# Fitting a Nanobody Across Helices and a Strand

How can one binder satisfy greasy side chains, charges of both signs and a stretch of polar backbone, all within a single patch? That was the problem posed by our target, an ABM domain-containing protein from Actinomycetes, at a site where helices lie beside a strand. Every structure and outcome here was computed, and none was measured.

The target sequence was: MPYAVIARYRVAPEDTAVVRAALEKMRTHTLREPGNLLYILHTDPADPAIFTIYEQYADESGFEAHKNTPHFAEHILGTIFPRLTERVVSFGSVLD

The starting nanobody was: QVQLVESGGGSVQAGGSLRLSCAASGSLSGIDVMGWFRQAPGKEREGVAALLTGNGITYYANSVKGRFTVSLDNAKNTVYLQMNSLKPEDTALYYCAALDLSIRRTTGPGGYDYWGQGTQVTVSA

Folding the sequences together gives this model.
């Protein structure tokens, strides 16, 4: 049963361009992970400083592997997280 | 719940070394990342180094690459920051932080959930 992750990141308005670029690089690498099924980036139409990422993995172990990749450390921890003012995450099992 | 206590700060001349320690009380179970941050007077807090607890992968800010090393002693629940070739620009209050990626909402600096009180590092020319 696919494992879903919905992450919402709020940043300062001046950081939106650098965070978007990091998320695009993150998407490129994440889509190559054997356990990743999809990685969809969103902006909020009313607030460009809010990003939502919808992710699916073959199972929960796929998400655990994702968190332990060099690209996660570089882009999420190195570029994005230092600029966050808020982080919200939800998890799901995909229903048939 | 995790409490973090930093130690090992002090004064040193440029070119010198210091080793910071961050002792975690409570369980590191569920903690995905241990990180080091610093804040110089009049500046924003910035990330210095991070370590993924699951496999030991590390990340460093460009300003400290090759000079600083982060490590984890699982048996002691202690994270270290070895700082070599120190420069006056490294003068700051250094904080240890811990991140649990499963926490549903975080408004703390850098997205980290738990913070120590900080230890001062002063590097003289």
């Amino acid at each position: 049963m696919p494992y879903a992750v919905i992450a919402r990141y709020r940043v300062a308005p001046e950081d939106t361009a650098v965070v978007r670029a990091a998320l695009e690089k993150m998407r490129t690498h994440t889509l190559r992970e054997p356990g990743n099924l999809l990685y969809i980036l969103h902006t909020d139409p009313a607030d460009p400083a809010i990003f939502t990422i919808y992710e699916q993995y073959a199972d929960e172990s796929g998400f655990e592997a994702h968190k332990n990749t060099p690209h996660f450390a570089e882009h999420i921890l190195g570029t994005i997280f230092p600029r966050l003012t808020e982080r919200v995450v939800s998890f799901g099992s995909v229903l048939d | 719940q995790v409490q973090l206590v930093e130690s090992g700060g002090g004064s040193v001349q440029a070119g010198g070394s210091l080793r910071l320690s961050c002792a975690a009380s409570g369980s590191l179970s569920g903690i995905d990342v241990m990180g080091w941050f610093r804040q110089a007077p009049g500046k924003e807090r910035e990330g210095v180094a991070a370590l993924l607890t699951g496999n030991g992968i590390t990340y460093y800010a460009n300003s400290v690459k090759g000079r600083f090393t982060v490590s984890l002693d699982n048996a002691k629940n202690t994270v270290y920051l070895q700082m070599n070739s120190l420069k006056p620009e490294d003068t700051a209050l250094y904080y240890c932080a811990a991140l649990d990626l499963s926490i549903r909402r975080t408004t703390g600096p850098g997205g980290y959930d738990y913070w120590g009180q900080g230890t001062q590092v002063t590097v003289s020319a």

I'll number residues sequentially along each chain, without an antibody numbering scheme. At the start, the binder's CDR1 and CDR2 loops lay against the helices, while CDR3 reached from there to the strand and paired with its backbone. Each design was made from the best design so far.

## CDR3, between helix and strand

We begin with L to V at position 99, in CDR3, where leucine rested against the target's F81. Swapped into the starting nanobody, the mutation boosted predicted binding and was carried forward. Valine kept that contact, and the binder's I57 gained one with the target's T69. Perhaps the shorter side chain let the loops settle more comfortably.

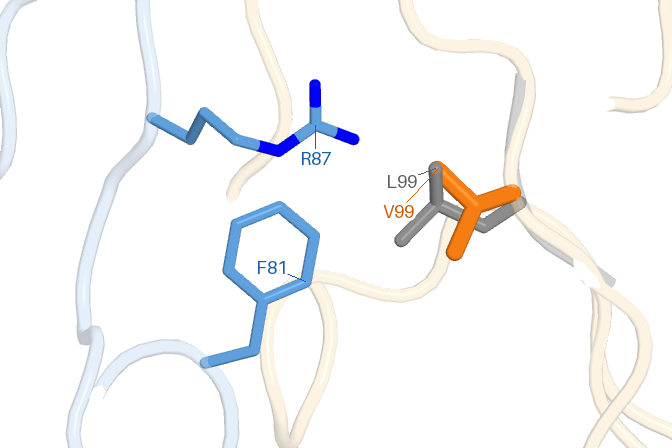
L to V at position 99 is shown near the target's F81 and R87, with the old side chain gray, the new one orange and target residues blue. Here and below, any dashes link polar atoms that lie close in one sampled model; the text goes by what most predictions agree on, which may be fewer bonds.

Next came G to D at position 110, a CDR3 glycine that only grazed the target's F81, P82 and L84. With aspartate in place, the target was predicted to be engaged far worse than by the best design so far. No reliable pose emerged, so I can only suggest that the loop tolerated the added charge or bulk poorly.

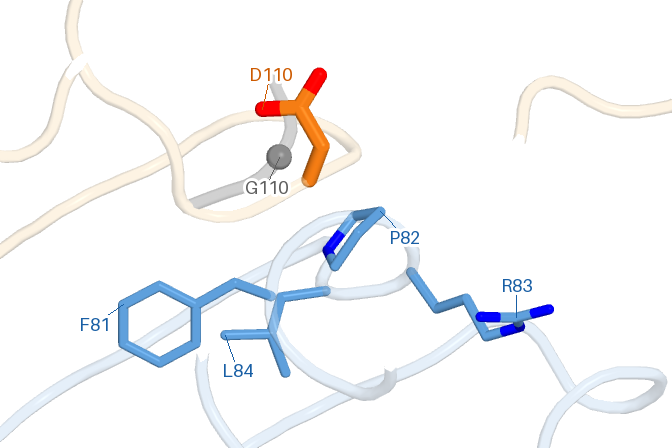
G to D at position 110 is shown beside the target's F81, P82, R83 and L84.

Further along CDR3, D to N at position 113 altered an aspartate that formed a salt bridge with the target's R87. Predicted affinity was about maintained, and aspartate stayed. Asparagine found no steady partner, but new backbone hydrogen bonds elsewhere in the loop reached the target's R87 and T85, possibly compensating.

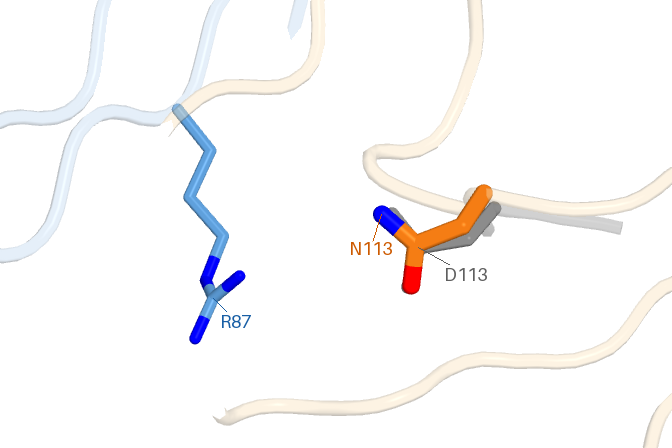
D to N at position 113 is shown with the target's R87.

Then came G to W at position 111, where the glycine backbone hydrogen-bonded to that same target arginine. Honestly, the mutant looked like a step backward in the prediction, and it was dropped. The complex could not be modelled with confidence. Tryptophan may have been too large for this part of CDR3.

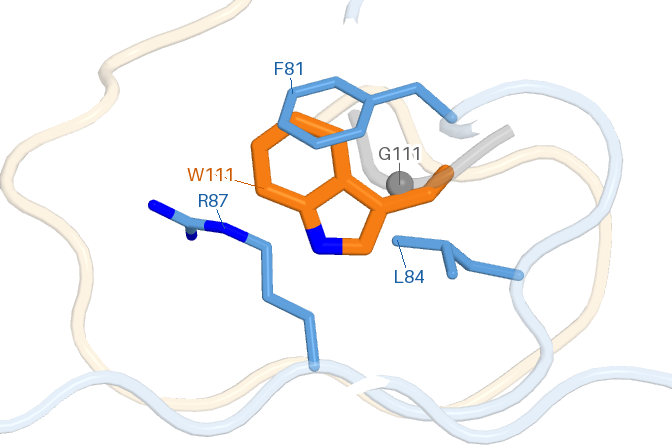
G to W at position 111 is shown near the target's F81, L84 and R87.

The next design paired S to R at position 102 with I to V at position 103, both in CDR3. Serine had leaned on the target's F91, while isoleucine skimmed its R87 and V89. Introduced together, the mutations strengthened predicted binding, and both were kept. Arginine still met F91, despite lying near the target's positive K67, and valine remained peripheral. A longer side chain may have covered the aromatic ring better, but neither mutation was tested alone.

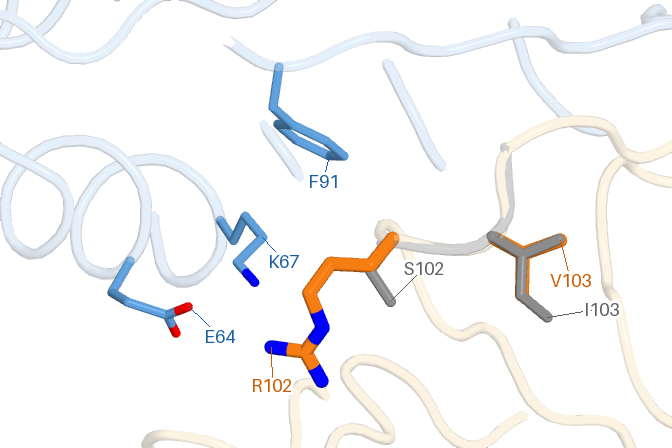
S to R at position 102 and I to V at position 103 are shown with the target's E64, K67 and F91.

## The helical face and the strand edge

Over in CDR2, L to I at position 52 reshaped a side chain touching the target's N68 and A73. With isoleucine there, modelled engagement was about as good as before, so leucine remained. Isoleucine also reached the target's L77, but the binder's G54 lost a backbone hydrogen bond to N68, plausibly an even trade.

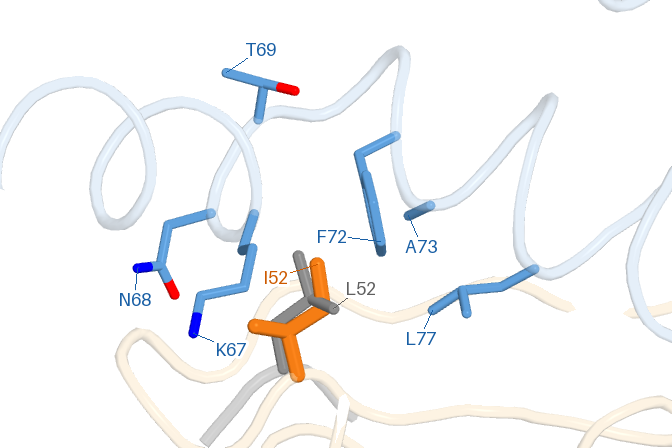
L to I at position 52 is shown among target residues including N68, A73 and L77.

R to V at position 104 took us to a CDR3 residue whose backbone paired with that of the target's V89. Computed affinity worsened, and arginine stayed. The pairing survived, but other contacts disappeared, including the binder's V99 with the target's F81 and the binder's T107 with the target's E86. That suggested an indirect effect on how the loop sat.

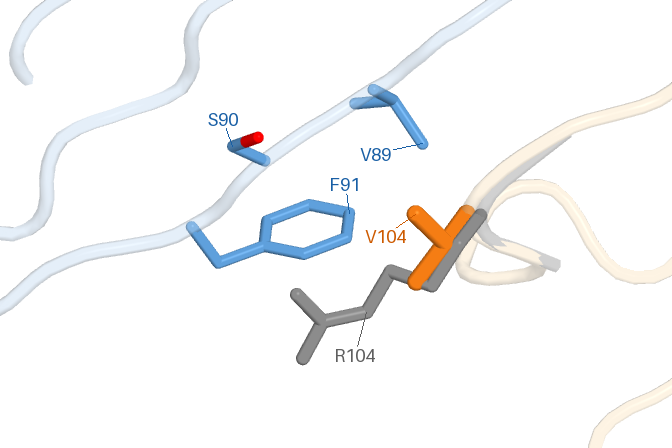
R to V at position 104 is shown along the target's V89, S90 and F91.

G to Y at position 111 again replaced the glycine whose backbone bonded to the target's R87. Frankly, this looked like a large step backward in predicted binding, and it was discarded. There was no trustworthy pose to inspect, though crowding by an aromatic ring was again plausible.

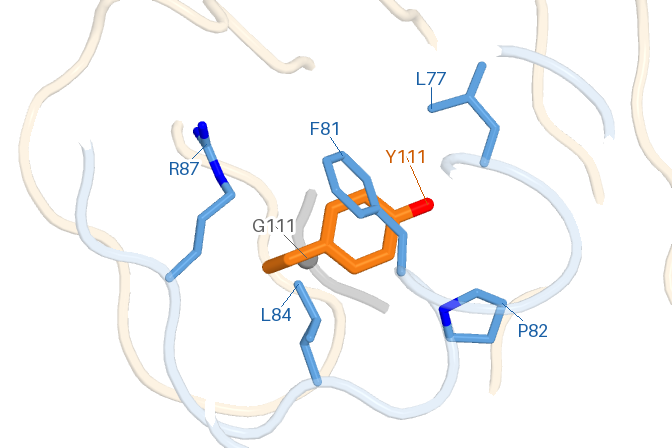
G to Y at position 111 is shown near target residues including F81, L84 and R87.

Next door, G to K at position 110 put a positive charge where glycine brushed the target's F81 and P82. Added to the best design so far, it left predicted binding essentially unaltered and was not retained. Lysine lay against P82. A long side chain could apparently fit, which made charge a likelier explanation than size for the aspartate result.

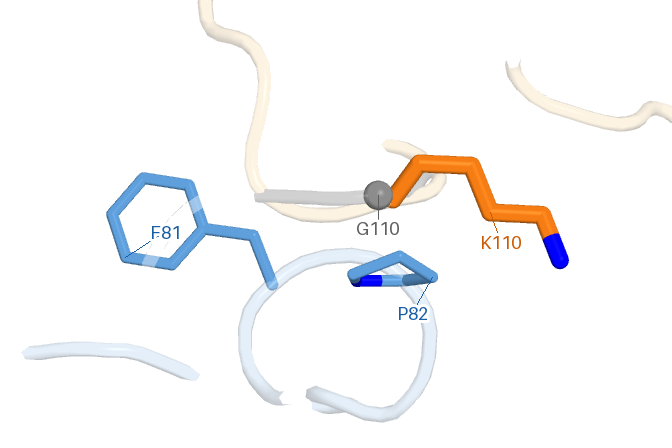
G to K at position 110 is shown beside the target's F81 and P82.

Another design combined V to L at position 99 with G to N at position 110. Valine had contacted the target's F81, and glycine lay at the fringe of F81 and P82. With both mutations present, predicted engagement was worse, and neither was kept. Leucine still met F81, and asparagine hydrogen-bonded to the backbone of both target residues, but the binder's T106 and T107 lost contacts along the strand. The loop may have shifted, though this design could not tell us which mutation was responsible.

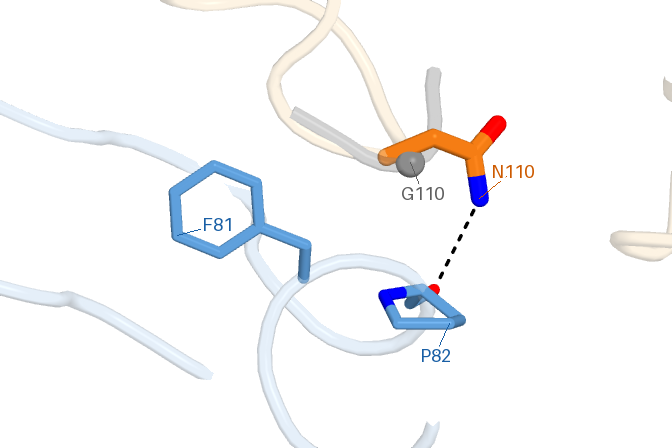
G to N at position 110 is shown with the target's F81 and P82.

## The three loops around the site

In CDR2, N to Y at position 55 replaced an asparagine that rested on the target's N68 and hydrogen-bonded to its backbone. Predicted affinity fell, so asparagine stayed. Tyrosine still touched N68, but now bonded through its own backbone. The small amide probably suited this polar spot better than a ring did.

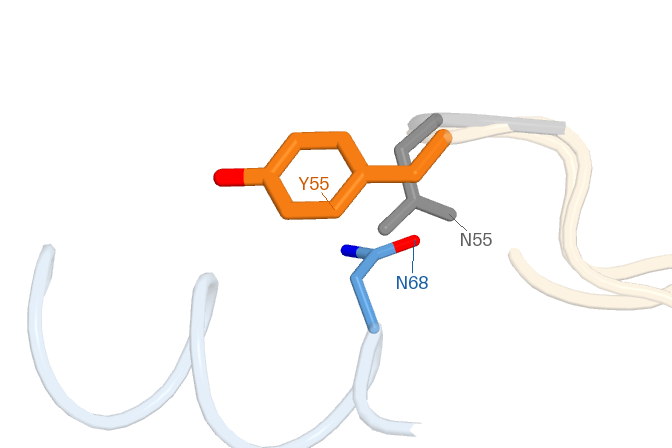
N to Y at position 55 is shown against the target's N68.

D to E at position 100 added one carbon to a CDR3 residue that hardly reached the target's R87. In the prediction, this looked like a major setback, and it was dropped. Glutamate hardly reached R87 either, while contacts shifted in CDR2 and CDR3. These changes did not explain so large a loss, although aspartate may have helped shape the loop.

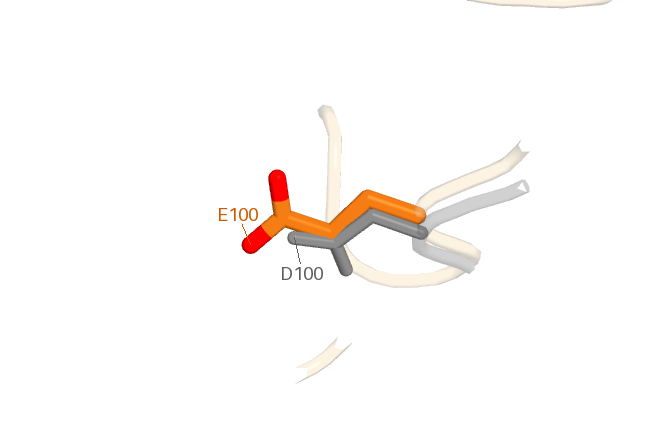
D to E at position 100 is shown, with no target residue near enough to draw.

In CDR1, V to R at position 33 changed a valine lying against the target's L77. Placed in the best design so far, arginine impaired predicted binding and was not kept. It hydrogen-bonded to the backbone of L77 and reached the target's P82, but the binder's D32 lost its salt bridge to the target's K67. Accommodating the long side chain seemingly cost more than it gained.

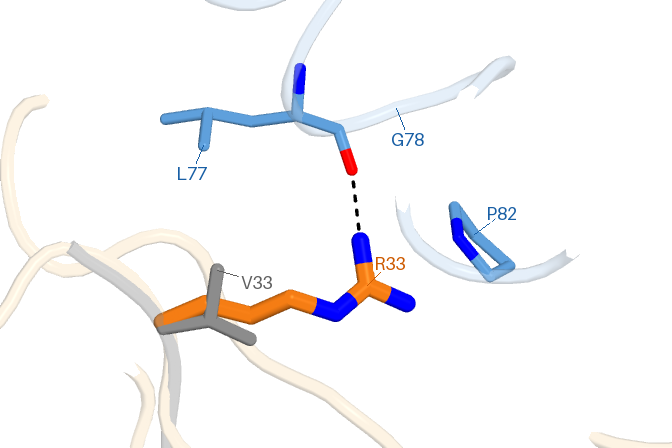
V to R at position 33 is shown with the target's L77, G78 and P82, the old binder overlaid on the new pose.

Back in CDR3, T to V at position 106 exchanged a hydroxyl for a methyl. Threonine had held the target's R87 through backbone pairing, packing and a side-chain hydrogen bond. With valine in place, the target was expected to be bound less well, and threonine stayed. Only the side-chain hydrogen bond vanished, which pointed to a useful role for the hydroxyl in this design.

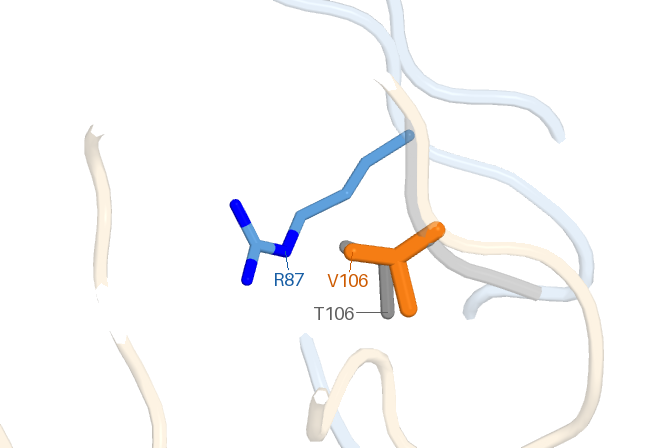
T to V at position 106 is shown beside the target's R87.

L to I at position 52 then returned alongside G to I at position 111. Leucine had touched the target's N68 and A73, and the glycine backbone had bonded to its R87. Modelled affinity declined, and the pair was set aside. The binder's I52 again reached the target's L77, while I111 lay along target residues L84 to R87 without glycine's hydrogen bond. Since the position 52 mutation had been neutral alone, position 111 was the likelier cause.

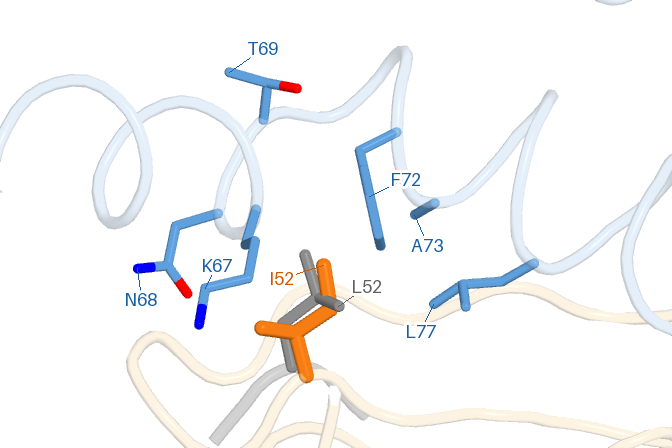
L to I at position 52 is shown with target residues including N68, A73 and L77.

## Along the target's helices

Y to L at position 59, in CDR2, replaced a ring that spread across the target's A73, E74 and G78. Honestly, this mutant looked like a large predicted improvement, and it became the best design so far. Leucine settled on the target's A73 and L77, probably a better match for those nonpolar side chains. The binder's G54 and T106 each lost a hydrogen bond, so neither bond appeared indispensable.

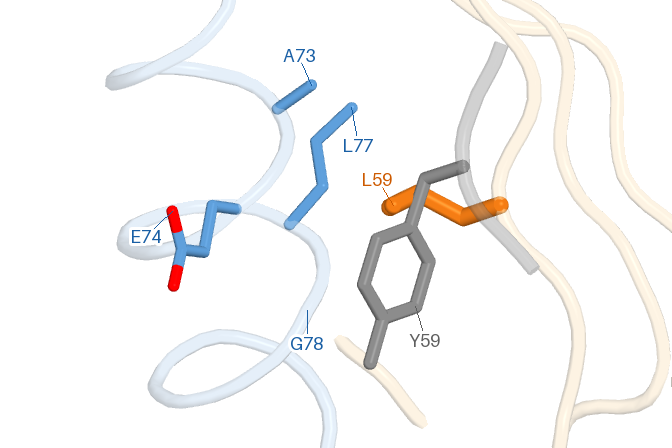
Y to L at position 59 is shown against the target's A73, E74, L77 and G78.

G to N at position 110 now came alone, at the glycine skirting the target's F81 and P82. Swapped in, it made no appreciable difference to predicted binding, and glycine stayed. Asparagine made only glancing contact, and the binder's L101 lost touch with the target's F81. This cast suspicion on the binder's L99 in the earlier pair, though the background had since changed.

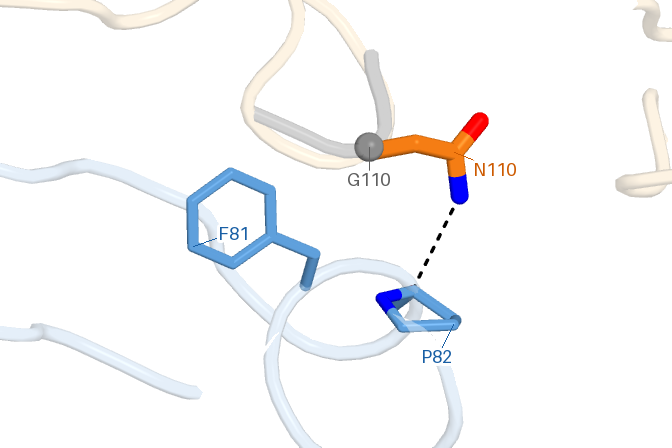
G to N at position 110 is shown near the target's F81 and P82.

Then L to Y at position 59 was combined with V to L at position 99. The outgoing leucine had touched the target's A73 and L77, and the valine its F81. With both starting residues restored, predicted engagement was far worse, and neither was retained. Tyrosine returned to the target's A73, E74 and G78, while leucine met F81. Giving up the position 59 contact with L77 probably mattered, and both reversals undid gains seen individually.

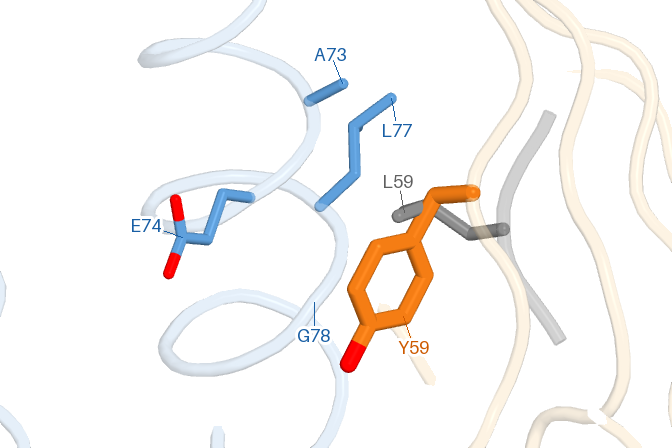
L to Y at position 59 is shown with the target's A73, E74, L77 and G78.

D to N at position 32 neutralized a CDR1 aspartate that formed a salt bridge with the target's K67 but also sat near its negative E64. Predicted affinity dropped sharply, and aspartate stayed. Asparagine scarcely contacted K67, suggesting that attraction to the lysine had outweighed any repulsion from the glutamate.

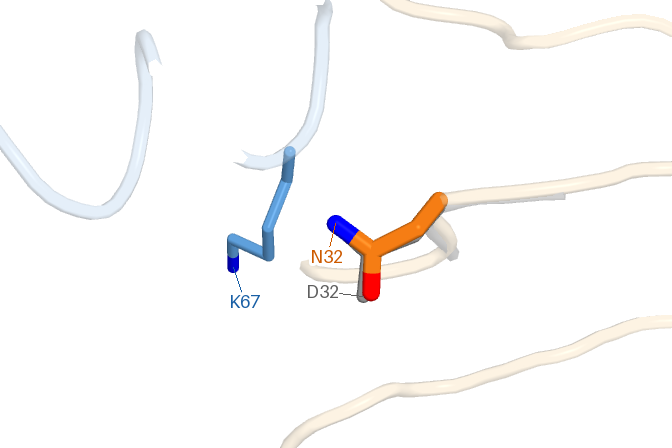
D to N at position 32 is shown beside the target's K67.

## The whole interface

The best design overall carried four mutations: Y to L at position 59, L to V at position 99, S to R at position 102 and I to V at position 103. It was predicted to bind far better than the starting nanobody, with a confidently modelled interface.

Its sequence was: QVQLVESGGGSVQAGGSLRLSCAASGSLSGIDVMGWFRQAPGKEREGVAALLTGNGITLYANSVKGRFTVSLDNAKNTVYLQMNSLKPEDTALYYCAAVDLRVRRTTGPGGYDYWGQGTQVTVSA

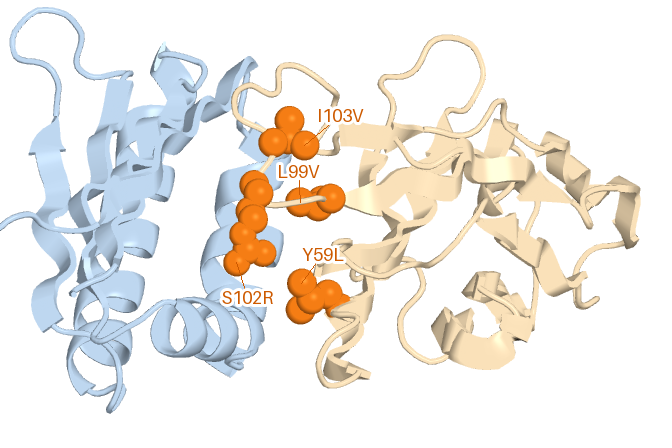
The final complex is shown with the target pale blue, the binder pale orange and the side chains that differ from the start as orange spheres.

So what did this target want from a binder? On the helices, the predictions favored modest aliphatic side chains, above all leucine at position 59 against the target's A73 and L77, and also valine at position 99 against its F81. The binder's V33, L52, I57 and L101 completed that surface. Around it, they favored a negative charge at position 32 for the target's K67 and a small amide at position 55 for its N68. The binder's R102 and V103 were favored as a pair, and in the final model the arginine formed salt bridges with the target's E60 and E64.

Along the strand, the favored design paired the backbones of its R104 and T106 with the target's V89 and R87, and valine was a poorer choice at either binder position. The predictions also favored keeping aspartate at position 100 and glycine at position 111, where every larger residue tried fared worse, and avoiding arginine at position 33 and aspartate at position 110. Several designs gained contacts and still lost predicted affinity, so each new contact had to be weighed against what it disturbed elsewhere.